# Design review: an antibody Fv against ribosomal protein bL21

## The starting design and how it sat

The target was bL21, a protein of the large subunit of the bacterial ribosome.

Target sequence: MYAIIETGGKQIKVTEGQEIYVEKIAAEANDSVTFDKVLFVGGDDVKVGAPYVDGASVTAKVEKQGRQKKITVIKFKPKKNYHRKQGHRQPYTKLVVEKINA

Starting Fv: VH: QVQLVQSGAEVKKPGASVKVSCKASGYTFIYSLIHWVRQAPGQGLEWMGYIVNLPDETNYHQNFKDRVTMTRDTSISTAYMELSRLRSDDTAVYYCARGLNKRSYNYIMDPWGQGTTVTVSS VL: DIVMSQSPSSLSASVGDRVTITCKSSQSLFKSSKGINLLAWYQQKPGKSPKLLIYWASTLQSGVPDRFSGSGSGTDFTLTISSLQPEDFATYYCQQALKGITFGQGTKLEIK

HC and LC mark residues of the antibody's heavy and light chains, numbered sequentially along each chain, and residues without a prefix belong to the target. All structures here were modeled, so every effect on binding is a prediction rather than a measurement.

The heavy chain supplied most of the starting interface. Its CDR-H2 lay against the target's strands, with HC P55 and HC E57 both resting on I4 and F40. HC E57 also formed a hydrogen bond to Y2 and a salt bridge with K13. HC V52 spanned F40 and V48, linking the strands to the target loop that runs from G43 to P51.

Along that loop, HC Y50 met V46, HC S104 and HC Y105 lay against K47, HC L33 and HC N106 contacted V48, and HC Y31 covered A50 and P51. LC K31 formed a salt bridge with D45, while LC K34 sat near the like charge of K47.

Each variant was built from and compared with its parent, the best design up to that point.

## The strand surface and the loop around K47

Predicted binding was weaker for HC S32->G / HC E57->S / LC K99->R. In the parent, HC S32 and LC K99 only grazed V48 and D44, respectively, whereas HC E57 engaged Y2, I4, K13 and F40. Serine lacks the reach and charge of glutamate, which makes that mutation a plausible cause. The variant could not be placed reliably on the target, however, so its contacts were unknown.

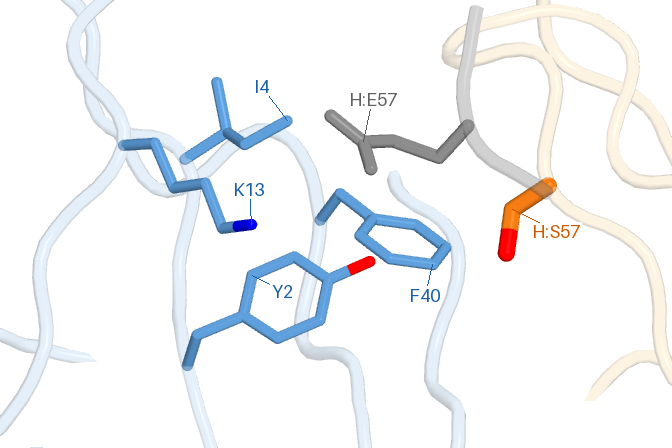
HC E57->S is shown with the old side chain in gray, the new one in orange, and target residues Y2, I4, K13 and F40 in blue. Dashes in these pictures mark polar contacts in a single prediction; the text follows the consensus of the predictions, so the two can differ.

With HC N53->P / HC S104->Y, computed binding went up, and this variant became the parent. The serine had contacted only K47. The tyrosine extended to G49, V53 and D54 as well, hydrogen-bonded to D54, and made a backbone-to-backbone hydrogen bond with V48. Next door, HC Y105 gained a hydrogen bond to D45. HC position 53 had no consistent target contact before or after, but proline may have stiffened CDR-H2, so either mutation could have contributed.

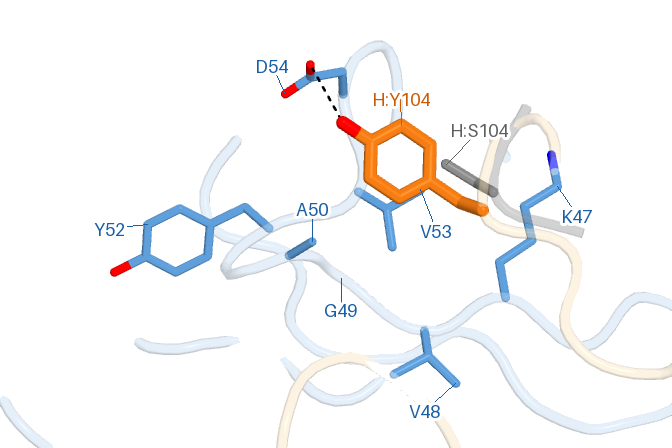
HC S104->Y is shown beside target residues including K47, V48, G49, V53 and D54.

HC V52->Y / HC E57->F / HC Y105->Q decreased predicted affinity. The antibody adopted a different pose, in which HC Y52 still lay on F40 and V48. HC F57 contacted F40 and V46 but could not reproduce the glutamate's polar bonds to Y2 and K13. HC Q105 gave up D45 and K47 and merely brushed A50. Lost polar pairing and added bulk at HC position 52 were both possible explanations.

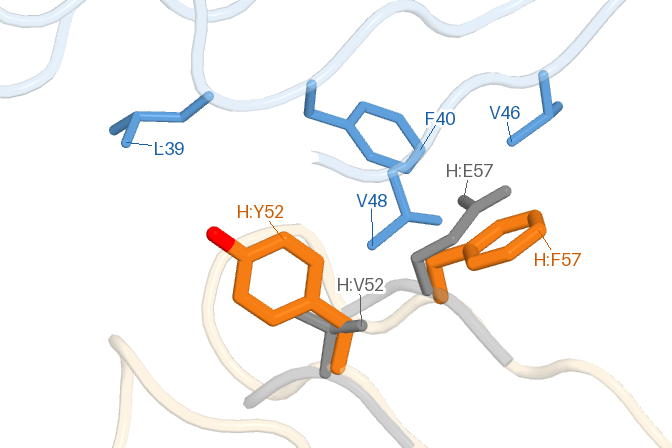
HC E57->F and HC V52->Y appear with target L39, F40, V46 and V48, with the parent overlaid on the new pose.

Computed binding was essentially unchanged by HC V52->L / HC P55->V, and the parent was retained. Leucine preserved the contacts with F40 and V48. HC V55 stayed on I4 and exchanged F40 for Q11 and L39, while HC L54 also reached L39. Elsewhere, HC Y105 lost its hold on D45 and K47. This hydrophobic surface seemed to tolerate modest aliphatic swaps, although gains and losses may have canceled.

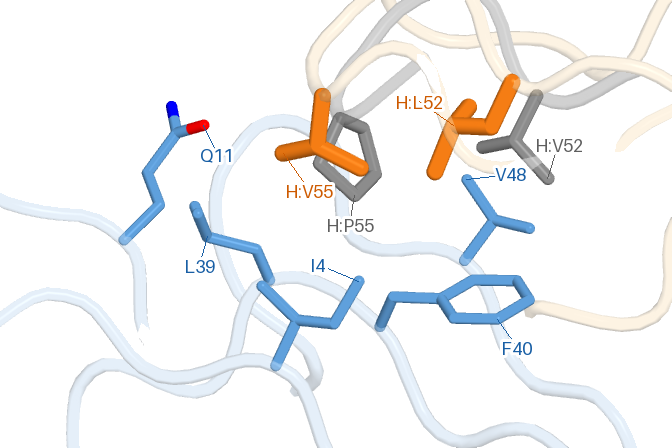
HC P55->V and HC V52->L are drawn with target I4, Q11, L39, F40 and V48.

For HC P55->N / HC Y105->L / LC L98->H, predicted binding was much weaker. Where proline had sat against I4 and F40, the polar asparagine made only glancing contact. HC L105 lost the tyrosine's contacts with D45 and K47, and LC H98 lost a faint one with D44. The pose shifted, separating HC V52 from V48 and HC E57 from K13 and F40. New contacts apparently did not compensate: HC L54 reached F40, and HC R103 and HC N106 hydrogen-bonded to the backbones of D54 and V46, respectively.

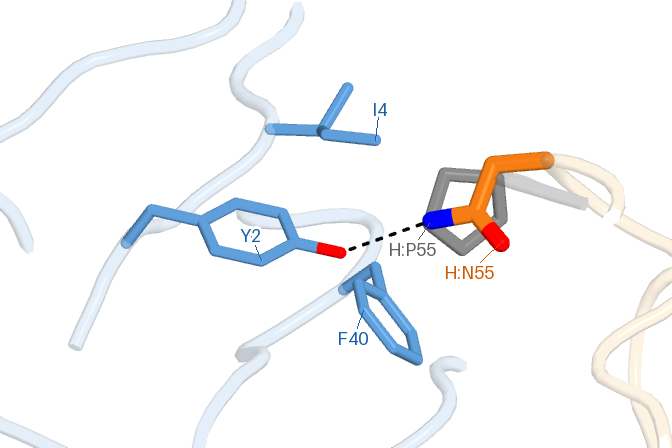
HC P55->N is shown near target Y2, I4 and F40, with the parent superimposed on the new pose.

## CDR-H3 and CDR-H1 along the target loop

Predicted affinity increased with HC N101->D / HC Y105->F, and both mutations were carried forward. The local contacts did not explain the gain. HC D101 lost the asparagine's light touch on V48 and A50, while HC F105, lacking the hydroxyl, left D45 and K47 and only skimmed V46. HC Y104 also lost its backbone bond to V48, but HC Y107 gained a hydrogen bond to the G43 backbone. CDR-H3 may have settled into a more favorable arrangement overall.

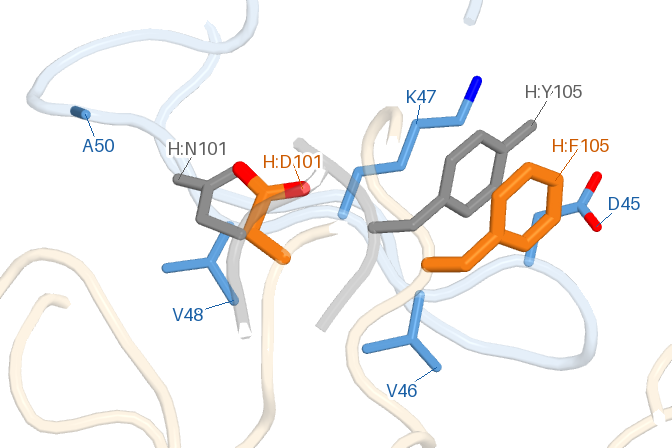
HC Y105->F and HC N101->D are shown with target D45, V46, K47, V48 and A50.

HC Y31->F / HC N106->S left predicted binding about level and was not adopted. Phenylalanine covered A50 and P51 just as tyrosine had, suggesting that the ring mattered more than its hydroxyl. HC N106 was only loosely touching the V46 to V48 stretch in this parent, and serine was similarly detached. A salt bridge appeared between LC K99 and D44 with no evident net benefit.

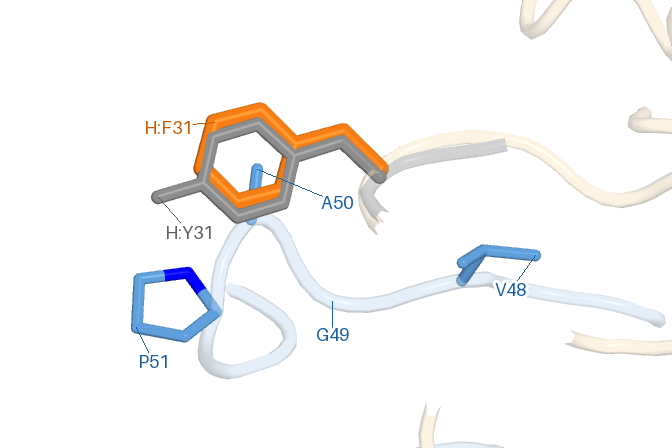
HC Y31->F is drawn alongside target V48, G49, A50 and P51.

Computed binding went down sharply for HC L33->F / HC E57->V / HC Y104->E. No dependable pose emerged, leaving only the parent's contacts to reason from. Valine could not supply the bonds from HC E57 to Y2 and K13, and phenylalanine may have been too large for the place of HC L33 on V48. HC Y104 had lain along K47, V53 and D54 and hydrogen-bonded to D54, an acid that a glutamate might repel.

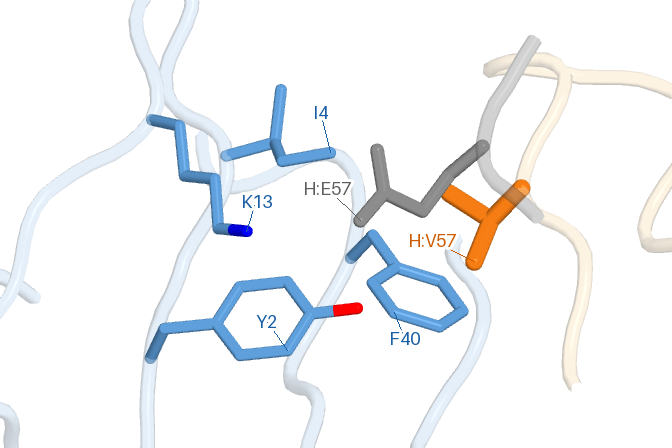
HC E57->V is shown with target Y2, I4, K13 and F40.

The variant HC I30->T / HC P53->N / HC N106->Y showed a large decrease in predicted affinity. Its contacts did not account for this: HC Y106 sat more fully against K47 and V48 than asparagine had, and added a hydrogen bond to the V48 backbone. HC position 30 still grazed V48 and G49, and HC position 53 still had no stable contact. Removing the proline may have loosened CDR-H2, or fitting the rigid tyrosine ring may have strained CDR-H3.

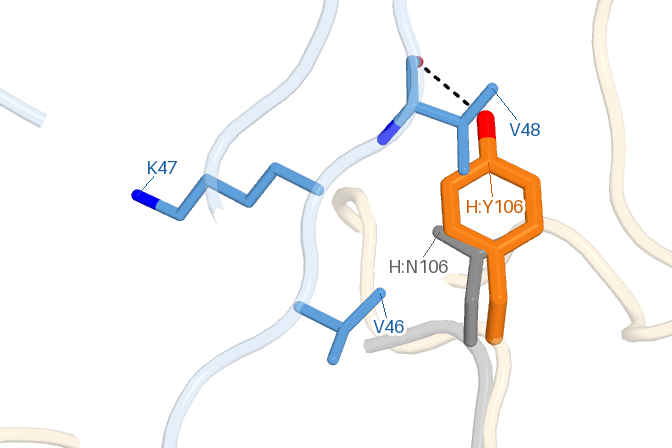
HC N106->Y appears next to target V46, K47 and V48.

## The Y2 and K13 site, F40 and the acidic end of the loop

HC E57->Y / HC Y107->R made predicted binding far weaker. HC Y57 lay on F40 and V46, without the bonds to Y2 and K13. In the parent, HC Y107 had rested on V46 and hydrogen-bonded to the backbones of G43 and D44. Arginine kept only the D44 bond and added a salt bridge with D45. The pose shifted, taking HC L33 off V48 and HC Y50 off F40, and the new charge pair was apparently a poor exchange for these losses.

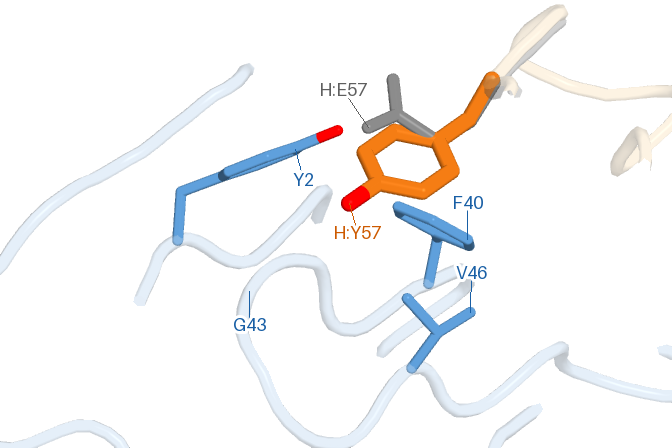
HC E57->Y is shown with target Y2, F40, G43 and V46, with the parent aligned to the new pose.

Predicted affinity decreased steeply with HC Y50->F / HC E57->R. Arginine still hydrogen-bonded to Y2, but it lost the packing on I4 and F40 and put a positive charge beside K13, probably turning attraction into repulsion. HC F50 kept V46 but lost F40, and HC Y107 lost its bond to the G43 backbone. A hydrogen bond to Y2 did not appear sufficient to stand in for the glutamate.

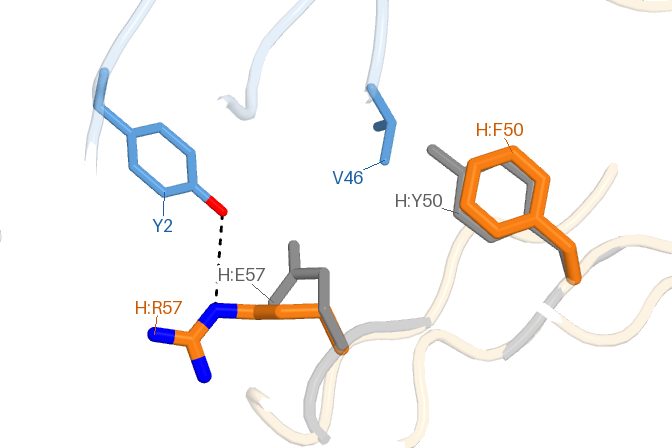
HC E57->R and HC Y50->F are drawn with target Y2 and V46, with the parent overlaid on the new pose.

For HC P55->I / HC Y107->R / HC I108->T, computed binding went down. Isoleucine retained the proline's contacts with I4, L39 and F40 and added Q11. HC R107 kept V46 and the D44 backbone bond but lost the bond to G43. Neither residue at HC position 108 engaged the target consistently. Such small contact changes explained little, and effects on the shape of the antibody's loops may have played a part.

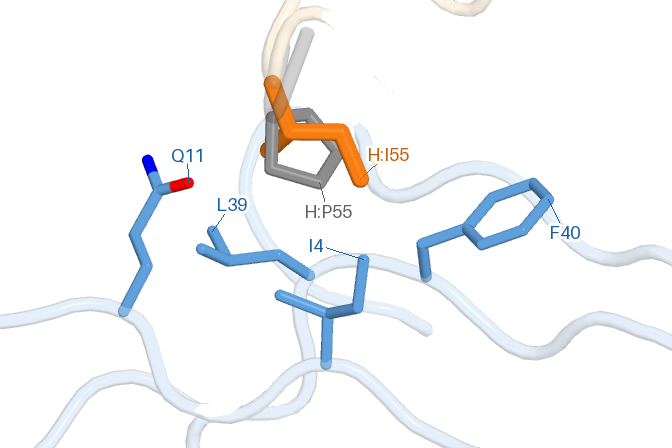
HC P55->I is shown among target I4, Q11, L39 and F40.

## The hydrophobic surface at V46 and V48

Predicted binding was stronger for HC Y104->M / HC N106->M / HC Y107->F, which became the parent. HC M106 settled against V46 and V48, which asparagine had only brushed. HC F107 stayed on V46 without the hydrogen bonds to G43 and D44, and HC M104 left K47, V53 and D54 for a faint contact with V46. HC N59 gained a hydrogen bond to Y2. A flexible, nonpolar side chain over the two valines may have outweighed the lost polar bonds, though none of the mutations was tested alone.

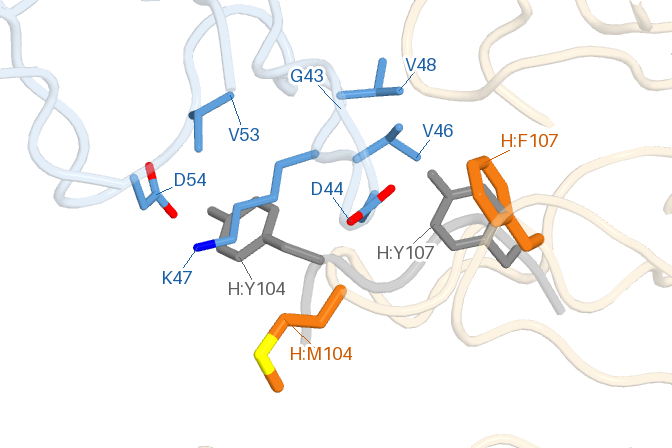
HC Y104->M and HC Y107->F appear with target G43, D44, V46, K47, V48, V53 and D54.

HC L33->V / HC R103->M brought a large decrease in predicted affinity. Valine, a carbon shorter than leucine, scarcely reached V48, which suggested that a snug hydrophobic contact had been opened up. HC position 103 had no stable target contact as either residue, although an indirect effect of removing its charge could not be excluded.

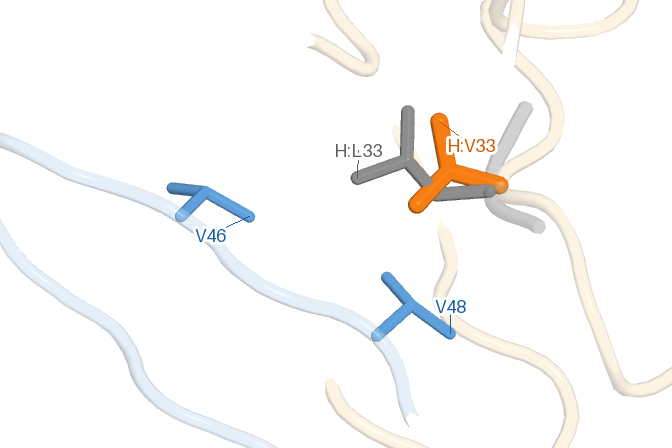
HC L33->V is drawn with target V46 and V48.

With HC V52->F / LC L98->N, computed binding went down by a wide margin. In the parent, HC V52 sat against both F40 and V48, while LC L98 only skimmed D44. The variant's placement was too uncertain to read new contacts from it. Crowding at HC position 52 was a reasonable inference, since the earlier tyrosine variant also lost ground and the leucine variant did not.

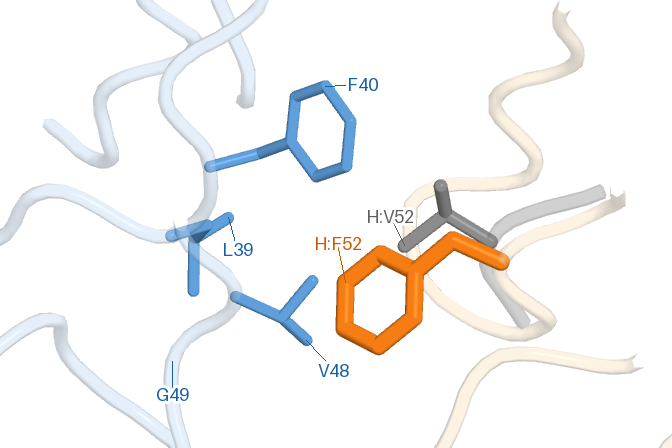
HC V52->F is shown with target L39, F40, V48 and G49.

## The whole interface

The best design overall was the variant that introduced HC Y104->M / HC N106->M / HC Y107->F.

Final Fv: VH: QVQLVQSGAEVKKPGASVKVSCKASGYTFIYSLIHWVRQAPGQGLEWMGYIVPLPDETNYHQNFKDRVTMTRDTSISTAYMELSRLRSDDTAVYYCARGLDKRMFMFIMDPWGQGTTVTVSS VL: DIVMSQSPSSLSASVGDRVTITCKSSQSLFKSSKGINLLAWYQQKPGKSPKLLIYWASTLQSGVPDRFSGSGSGTDFTLTISSLQPEDFATYYCQQALKGITFGQGTKLEIK

Relative to the start, it carried HC N53->P / HC N101->D / HC S104->M / HC Y105->F / HC N106->M / HC Y107->F. Its predicted binding was far stronger, and its interface was modeled with confidence.

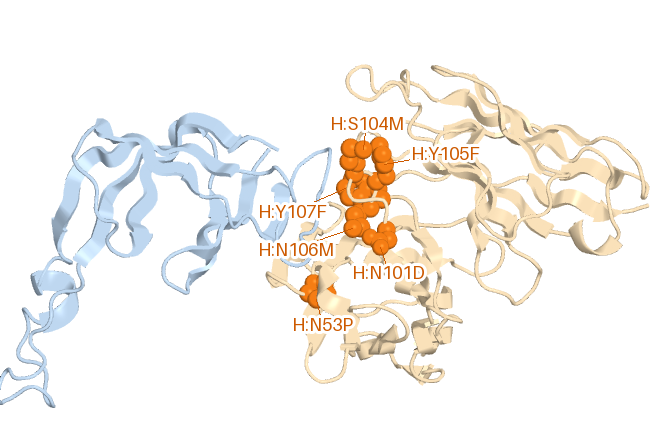
The final complex is shown with the target in pale blue, the antibody in pale orange, and side chains that differ from the start as orange spheres.

On the strands, the predictions favored glutamate at HC position 57, bonded to Y2 and K13 and lying across I4 and F40. Every variant that replaced it had weaker predicted binding, though each also carried other mutations. Beside it, they favored compact nonpolar residues: HC V52 against F40 and V48, and HC P55 against I4, L39 and F40, with leucine and valine tolerated there as a pair. HC Y50 on F40, HC L54 on L39 and HC N59 bonded to Y2 completed this side, possibly supported by HC P53.

On the target loop, the predictions favored hydrophobic cover, with HC L33 on V48, HC M106 across V46 and V48, HC F107 on V46, and an aromatic ring at HC position 31 over A50 and P51. Hydrogen bonds to G43, D44, D45 and D54 appeared dispensable. With the caution that mutations were always tested in groups, the predictions argued against losing or reversing the charge facing K13, an aromatic ring at HC position 52, a smaller or larger residue at HC position 33, asparagine at HC position 55, and arginine at HC position 107.